# Fitting a nanobody to a partly charged face of a lipoyl-binding domain

A binding site that mixes charged side chains with small nonpolar residues poses a problem of balance: a partner must cover the nonpolar surface while compensating any polar group that it strips of water. The site considered here lies on the lipoyl-binding domain of glycine cleavage system H protein 2 from Aquifex aeolicus, where lysines, arginines and a glutamate sit among prolines, alanines, glycines and a tryptophan.

Target sequence: TVTVGVTDIGQARAGKIINIRIKPPGKYVKKGKPVASLESGKWAGPVPADIEGEVVERNEKLFDKPDLINEDPYGEGWIAKLK

Starting nanobody (VHH): EVQLVESGGGLVQPGGSLTLSCAASGSTDGIYTMAWYRQAPGKKRELVAGIINNGNRNYMDSVKGRFTISRDNAKNSVYLQMNSLRAEDTAVYYCAAFVIRSEDDFTLYWGQGTLVTVSS

Folding the sequences together gives this model.
């Protein structure tokens, strides 16, 4: 499986993340299409899939605490796992 | 389906200006964000500027003060005014439309790209 997240550079441009949508488990996502959408006060846009695959797990913690993406992008701020 | 058609690319000298245009057609009622990306040879495609449905704008650091994104909702169009162009701005510029229809139904549409070349 491949874990999808957001780089620090991408977050700096987006600002503090206030909302996220993540494709549900079972959904197939083509390469370059969004696995998630991120929203801040300054921007709303996609998190594109680097590889195509089926979503097997999404980080539901982010629905309550989306700013974990800013605080811990390489740990608890993971977004989805694809196979 | 959303179709995006870019125009306005071309050859320009350093310090010059260009305006890129992108018209959206089709099922445009769900467009949340319109944006310009660019891709230079051998590099990853990068977000240059975006404008969301509330009018807020976002720019990459290297273009702030030189590029302006604007949106004409009546025409479903987005524009990128590029001033003080530099050689490093040379790239294919792509229009993108981020469409959100529901919590589980969101996608990204791309145009075919327009080439901007900045050289003396």

All structures and binding outcomes below are computed predictions, not measurements. Residues are numbered sequentially along each chain, without an antibody numbering scheme. Each design applies script-chosen swaps to the incumbent, the best design so far.

## 1. Serine 102 to tryptophan, phenylalanine 106 to valine

Both swaps fall in CDR3. Ser102 only grazes target Arg21, whereas Phe106 lies across target Arg21 to Lys23 and Pro34 to Ser37, with a backbone hydrogen bond to Lys23. With both in place, predicted binding is far weaker than for the starting nanobody. No reliable pose emerges. Valine plausibly cannot cover the surface that the ring spans, although the tryptophan may also contribute.

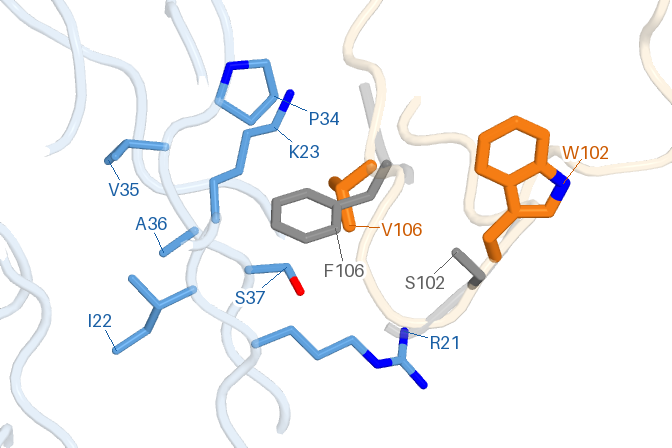
Phenylalanine 106 to valine and serine 102 to tryptophan near target Arg21, Lys23 and Pro34, with old side chains gray, new ones orange and target residues blue. Dashes in these pictures mark polar contacts in a single prediction; the text counts only contacts that most of the models share.

## 2. Phenylalanine 98 to arginine, aspartate 104 to phenylalanine

In CDR3, Phe98 rests on target Pro34, Ser37 and Ala44 to Pro46, while Asp104 meets target Pro24 and bonds through its backbone to Lys23. Modeling suggests that the binder loses much of its affinity, and its placement becomes uncertain. Burying arginine against a largely nonpolar patch could be costly, as could removing an acid near basic target residues.

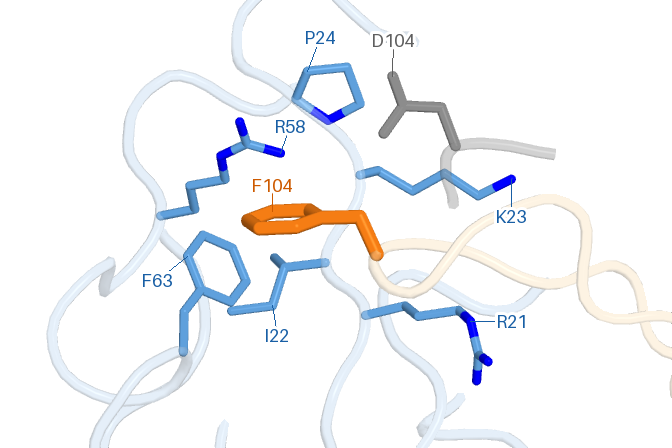
Aspartate 104 to phenylalanine, laid onto the earlier design's pose, near target Lys23, Pro24 and Arg58.

## 3. Tyrosine 32 to lysine, phenylalanine 98 to leucine

Tyr32 in CDR1 hydrogen-bonds to target Glu39 and touches Ala44, and Phe98 covers the patch around target Gly45. The prediction for this pair is a probable improvement, and it becomes the incumbent. Lys32 keeps the Ala44 contact, Leu98 touches only Gly45 and Pro46, and binder Asn58 loses a hydrogen bond to target Arg13. These contacts do not explain the gain, though lysine may complement the charge of Glu39.

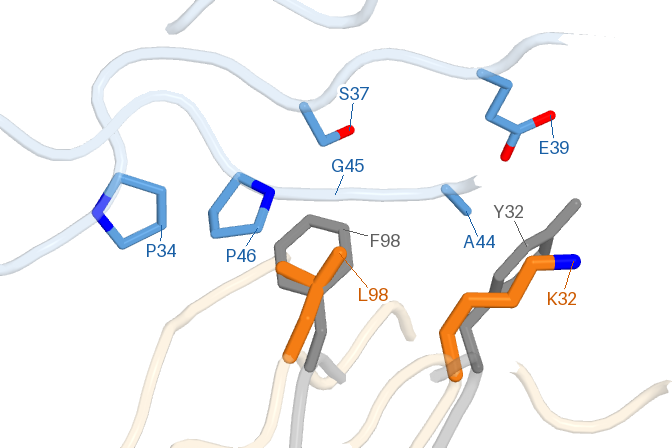
Phenylalanine 98 to leucine and tyrosine 32 to lysine, with target Glu39, Ala44, Gly45 and Pro46.

## 4. Arginine 101 to tyrosine, threonine 107 to aspartate

Within CDR3, Arg101 makes no lasting contact and Thr107 skims target Lys33 and Pro34. With these swaps, computed binding is stronger, and both are carried forward. Asp107 forms a salt bridge with Lys33, while Tyr101 stays unengaged. Binder Lys32 and Leu98 also settle against target Glu39 and Ser37, respectively. The new ion pair is the likeliest cause, but shedding a positive charge may also help.

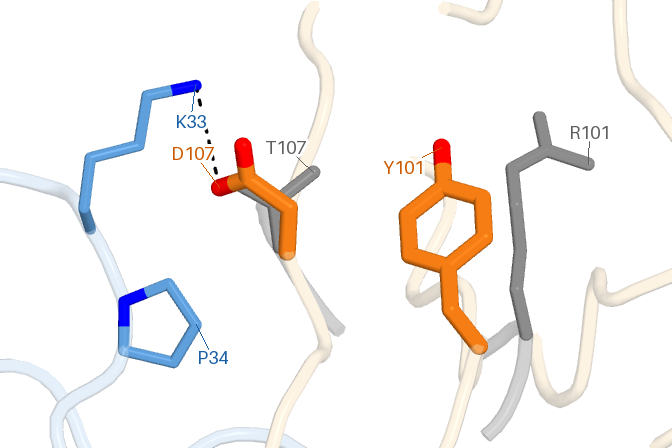
Threonine 107 to aspartate and arginine 101 to tyrosine, with target Lys33 and Pro34.

## 5. Lysine 32 to isoleucine

The incumbent's Lys32 touches target Ala44 and forms a salt bridge with Glu39. Isoleucine is probably a neutral change, according to the model, and is not kept. It scarcely reaches either residue, suggesting that this ion pair yields little net benefit.

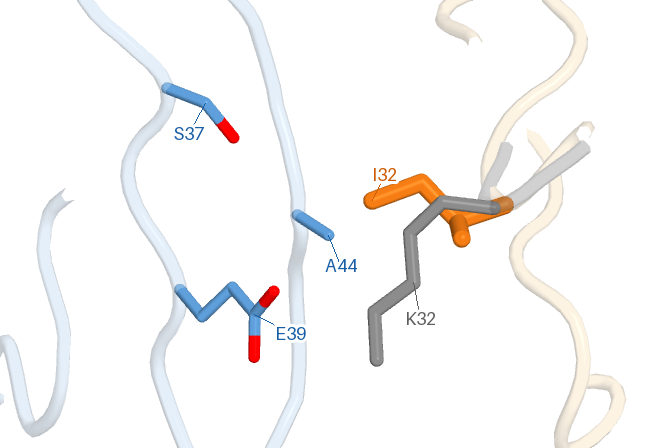
Lysine 32 to isoleucine, beside target Ser37, Glu39 and Ala44.

## 6. Leucine 98 to phenylalanine, aspartate 107 to threonine

These swaps restore starting residues, replacing Leu98 on target Ser37, Gly45 and Pro46, and Asp107 on target Lys33. With both in place, predicted binding is weaker than for the incumbent. Phe98 regains target Pro34, but the salt bridges from binder positions 107 and 32 disappear. Losing the Lys33 pairing may outweigh the ring's broader coverage, although neither swap is isolated.

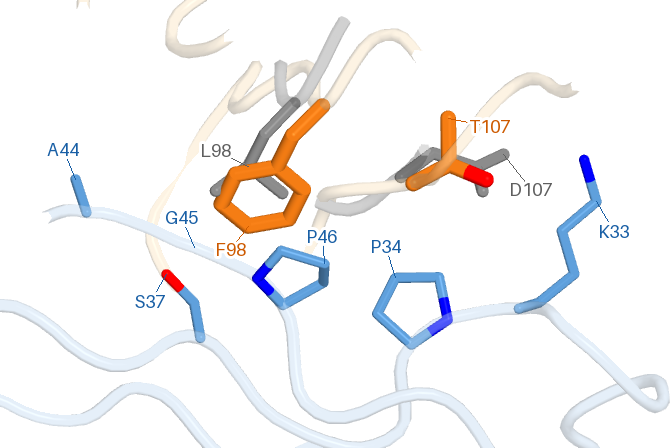
Leucine 98 to phenylalanine and aspartate 107 to threonine, with target Lys33, Pro34 and Pro46.

## 7. Leucine 108 to valine

Leu108, late in CDR3, lies against target Pro34 and Pro46 and hydrogen-bonds through its backbone to Lys33. Modeling suggests that the binder retains its affinity with valine, and the incumbent stands. Val108 preserves all these contacts, so leucine's extra length appears dispensable.

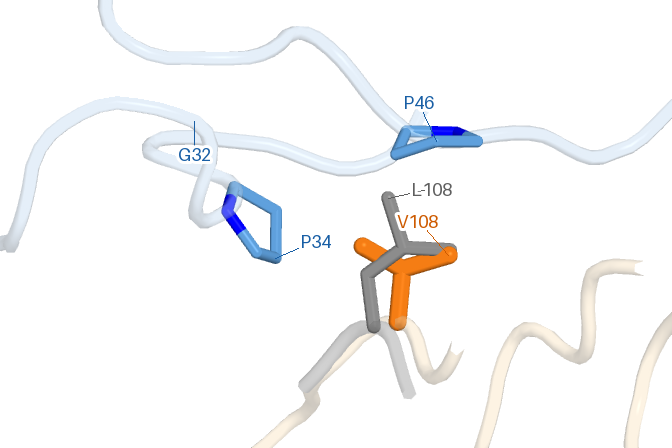
Leucine 108 to valine, beside target Gly32, Pro34 and Pro46.

## 8. Leucine 98 to alanine, glutamate 103 to glutamine

Leu98 covers target Ser37, Gly45 and Pro46, and Glu103 in CDR3 forms a salt bridge with target Arg21. The computed verdict is a probably neutral change, which is not adopted. Ala98 reaches only Gly45, and Gln103 loses the bridge. New contacts elsewhere, including an ion pair between binder Lys44 and target Asp50, may compensate.

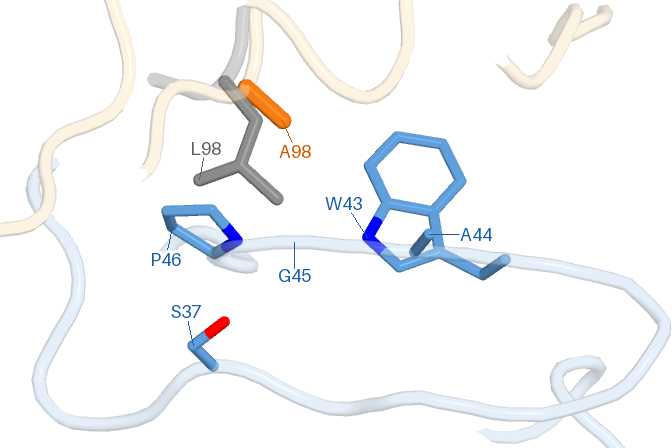
Leucine 98 to alanine, near target Ser37, Gly45 and Pro46.

## 9. Asparagine 56 to aspartate

Asn56 in CDR2 hydrogen-bonds to the backbone of target Gly41. With aspartate in place, predicted binding is about the same, so asparagine stays. The bond is lost, while binder Trp110 gains one to the backbone of target Gly32. Either the original bond matters little or the new one offsets it.

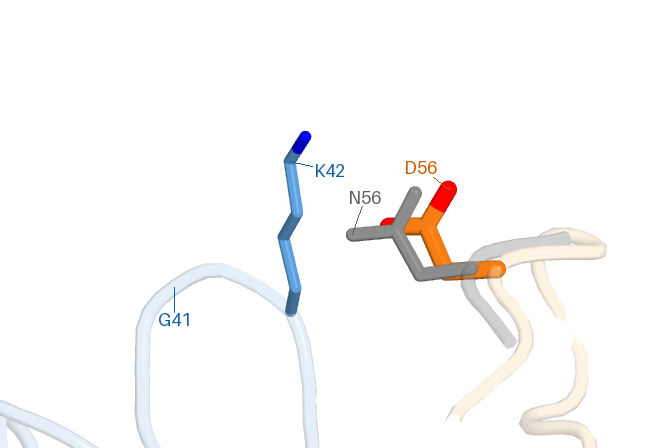
Asparagine 56 to aspartate, beside target Gly41 and Lys42.

## 10. Tyrosine 59 to leucine

Tyr59 in CDR2 has no persistent partner on the target. Modeling suggests that affinity is retained after the swap, leaving the incumbent unchanged. Leu59 is equally uninvolved, which probably accounts for the indifference.

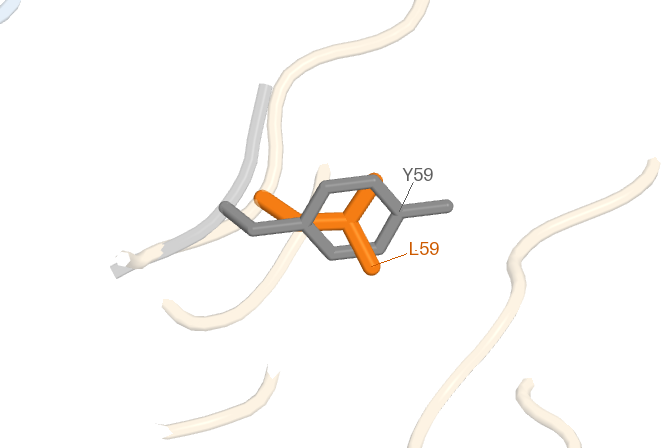
Tyrosine 59 to leucine, with no target residue near enough to draw.

## 11. Asparagine 58 to arginine

Asn58 in CDR2 bonds to the backbone of target Arg13 and leans on Trp43. Arginine is predicted to be roughly neutral and is not retained. It bonds instead to the backbone of target Gly10 and touches Ala14 and Trp43, while binder Lys32 loses its salt bridge and Leu47 leaves Trp43. The gains and losses plausibly cancel.

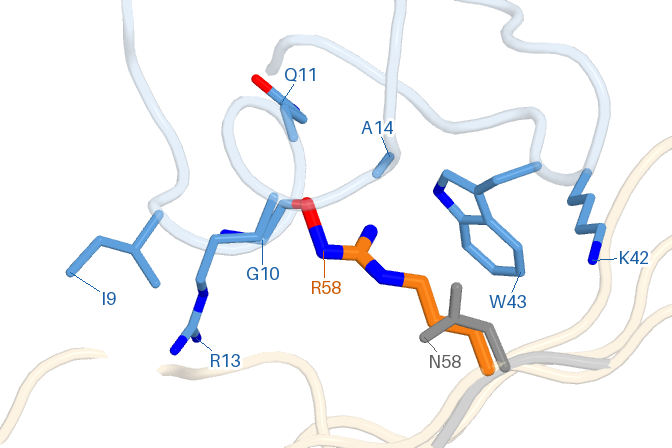
Asparagine 58 to arginine, among target Gly10, Arg13, Ala14 and Trp43.

## 12. Serine 102 to aspartate

Ser102 sits at the edge of the interface, just brushing target Arg21. With aspartate there, computed binding roughly matches that of the incumbent, which remains. Asp102 makes the same marginal contact and no salt bridge, so merely placing an acid nearby seems insufficient.

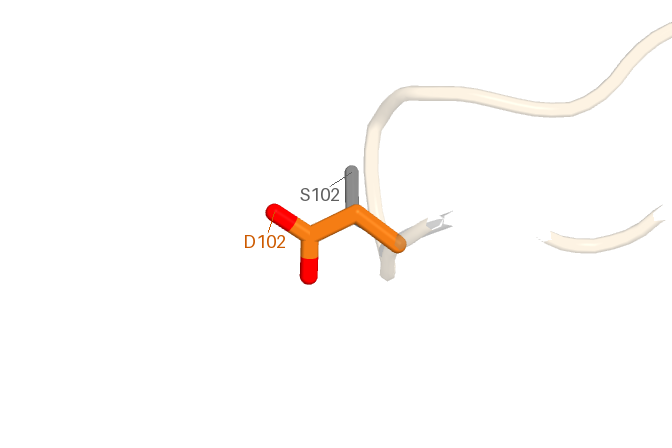
Serine 102 to aspartate, with no target residue close enough to show.

## 13. Serine 102 to tryptophan, glutamate 103 to isoleucine

Both residues face target Arg21, Ser102 marginally and Glu103 through a salt bridge. Modeling suggests that the binder loses affinity with this pair. Neither new side chain does more than graze Arg21. Because design 8 tolerates losing the same bridge, the cost may lie partly in placing hydrophobic groups at a charged edge.

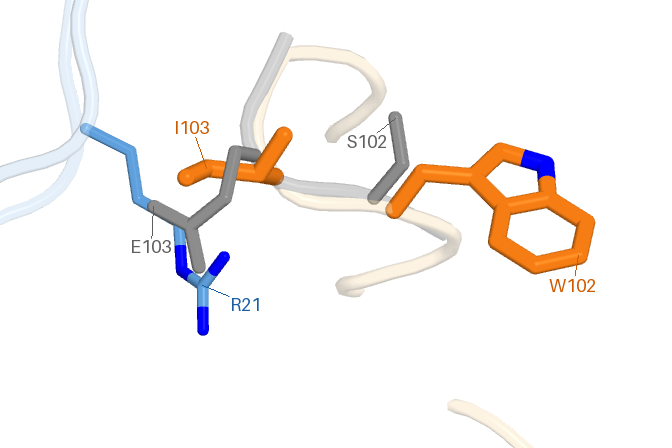
Glutamate 103 to isoleucine and serine 102 to tryptophan, with target Arg21.

## 14. Asparagine 58 to tyrosine, aspartate 107 to valine

Asn58 contacts target Trp43 and the Arg13 backbone, while Asp107 pairs with target Lys33. The prediction here is probably a worse binder. Tyr58 keeps Trp43 but loses the hydrogen bond, and Val107 only skims target Pro34. Either missing polar interaction could be responsible.

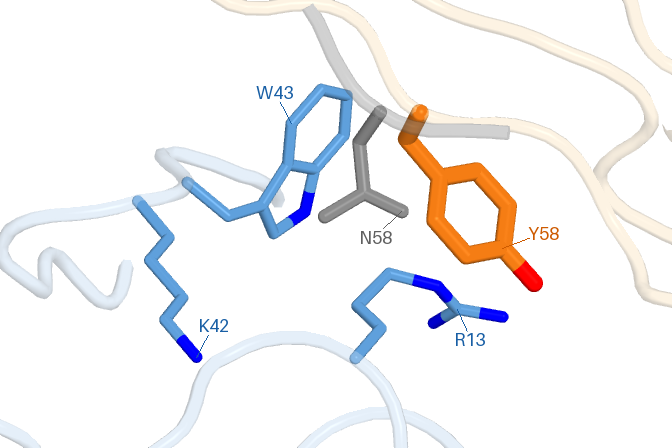
Asparagine 58 to tyrosine, near target Arg13, Lys42 and Trp43.

## 15. Serine 102 to glutamate, leucine 108 to histidine

Ser102 hardly meets target Arg21, whereas Leu108 rests on target Pro34 and Pro46. With both swaps, expected binding is about the same, and neither is kept. Glu102 finds no stable partner. His108 preserves the proline contacts and the backbone bond to target Lys33, suggesting that this position accepts polar side chains.

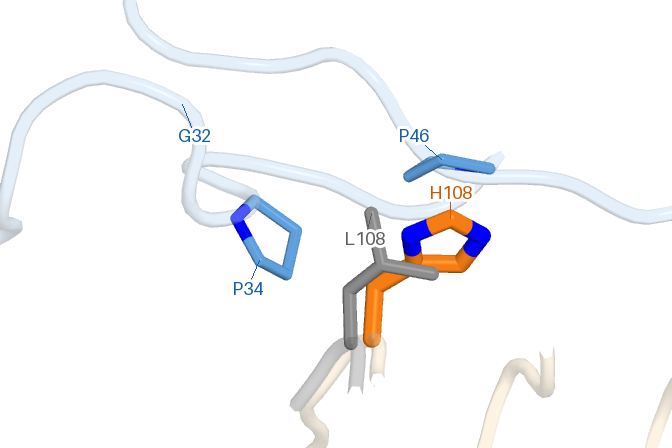
Leucine 108 to histidine, beside target Gly32, Pro34 and Pro46.

## 16. Asparagine 58 to aspartate, leucine 108 to lysine

Asn58 bonds to the backbone of target Arg13, and Leu108 touches target Pro34 and Pro46. Modeling suggests that affinity falls upon these swaps. Yet Asp58 gains a salt bridge with Arg13 and Lys108 keeps leucine's contacts, although binder Leu98 leaves target Ser37. The cause is unclear; repulsion between Lys108 and target Lys33, or the cost of desolvating Asp58, is possible.

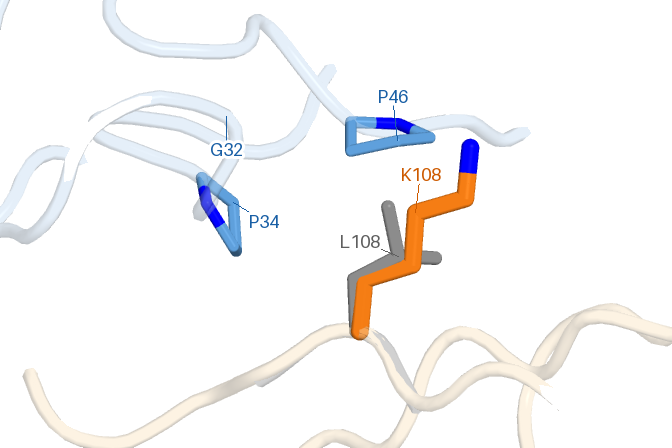
Leucine 108 to lysine, near target Gly32, Pro34 and Pro46.

## 17. Serine 102 to tryptophan, aspartate 107 to glutamine

Ser102 lies at the fringe of target Arg21, and Asp107 holds target Lys33 in a salt bridge. The computed verdict is probably a far worse binder. Trp102 adds no real contact, and Gln107 abandons Lys33, just brushing target Pro34. The broken bridge fits designs 6 and 14, but tryptophan also appears in unfavorable designs 1 and 13, so both swaps may contribute.

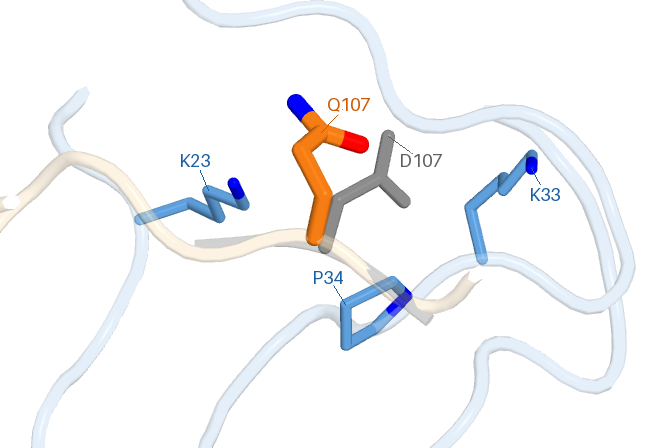
Aspartate 107 to glutamine, with target Lys23, Lys33 and Pro34.

## 18. Leucine 108 to glutamine

Leu108 again starts against target Pro34 and Pro46, its backbone bonded to Lys33. With glutamine in place, predicted binding is stronger, and this design becomes the incumbent. Gln108 makes the same contacts, while binder Ala35 gains target Trp43 and binder Leu98 loses Pro46. The gain belongs to this swap, but the contacts do not clearly explain it. A flexible, neutral amide may suit a partly exposed position.

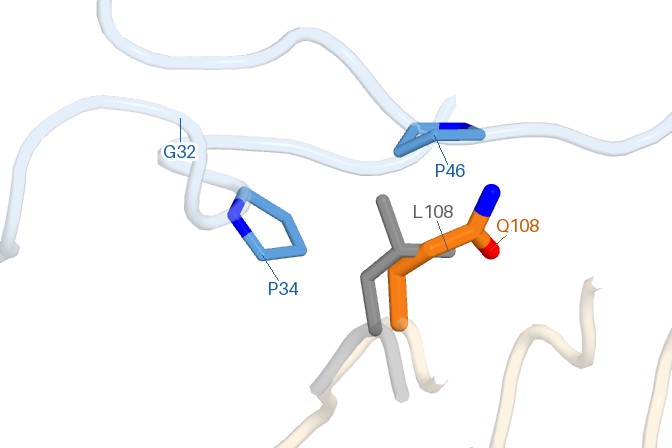
Leucine 108 to glutamine, beside target Gly32, Pro34 and Pro46.

## 19. Lysine 32 to valine, arginine 57 to proline

Lys32 engages target Glu39 and Ala44, while Arg57 in CDR2 lightly touches target Lys42. Modeling suggests that the binder loses affinity. Neither replacement holds a contact, binder Asn56 loses its bond to target Gly41, and binder Ala35 leaves target Trp43. Since isoleucine is tolerated at position 32, distortion of CDR2 by proline is the likelier cause, though it is not tested alone.

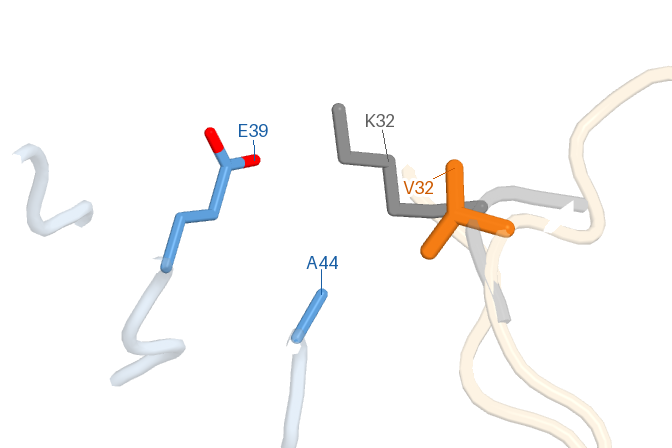
Lysine 32 to valine, near target Glu39 and Ala44.

## What the target asks of a binder

Design 18 is the best overall and is predicted to bind far better than the starting nanobody. It carries tyrosine 32 to lysine, phenylalanine 98 to leucine, arginine 101 to tyrosine, threonine 107 to aspartate and leucine 108 to glutamine.

Final sequence: EVQLVESGGGLVQPGGSLTLSCAASGSTDGIKTMAWYRQAPGKKRELVAGIINNGNRNYMDSVKGRFTISRDNAKNSVYLQMNSLRAEDTAVYYCAALVIYSEDDFDQYWGQGTLVTVSS

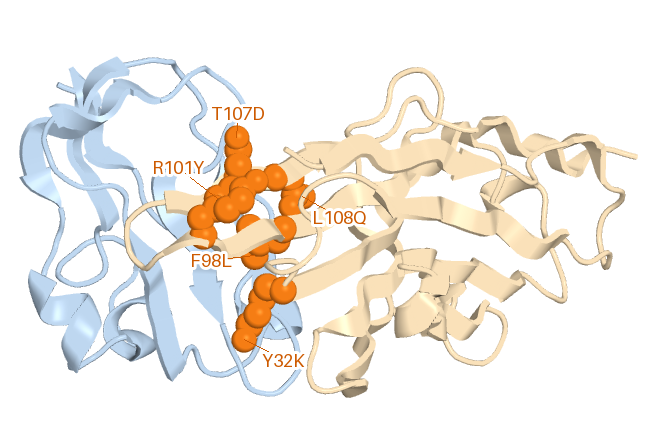
The final complex, with the target pale blue, the binder pale orange and side chains that differ from the start as orange spheres.

In this confidently modeled interface, CDR3 carries much of the contact. Phe106 spans the target segments around Ile22 and Val35, while binder Glu103, Asp104 and Asp107 pair with target Arg21, Arg58 and Lys33, respectively. Binder Thr33, Ala35, Leu47 and Ile52 gather around target Trp43, with Asn56 and Asn58 supplying hydrogen bonds nearby.

The predictions favor an acidic CDR3 around an aromatic residue at 106. Aspartate at 107 has the most consistent support, since every design that replaces it fares worse, although neither position is varied alone. Glutamine is preferred at 108, where valine, leucine and histidine are tolerated. Leucine suffices at 98, lysine or isoleucine serves at 32, and serine or an acid suits 102.

The predictions disfavor designs with a positive charge at 98 or 108, bulky hydrophobic residues at 102 to 104, tyrosine or aspartate at 58, or proline at 57, though each warning rests on paired swaps. They also suggest that salt bridges differ in worth: the one to target Glu39 appears dispensable, whereas the one to target Lys33 is the one to preserve.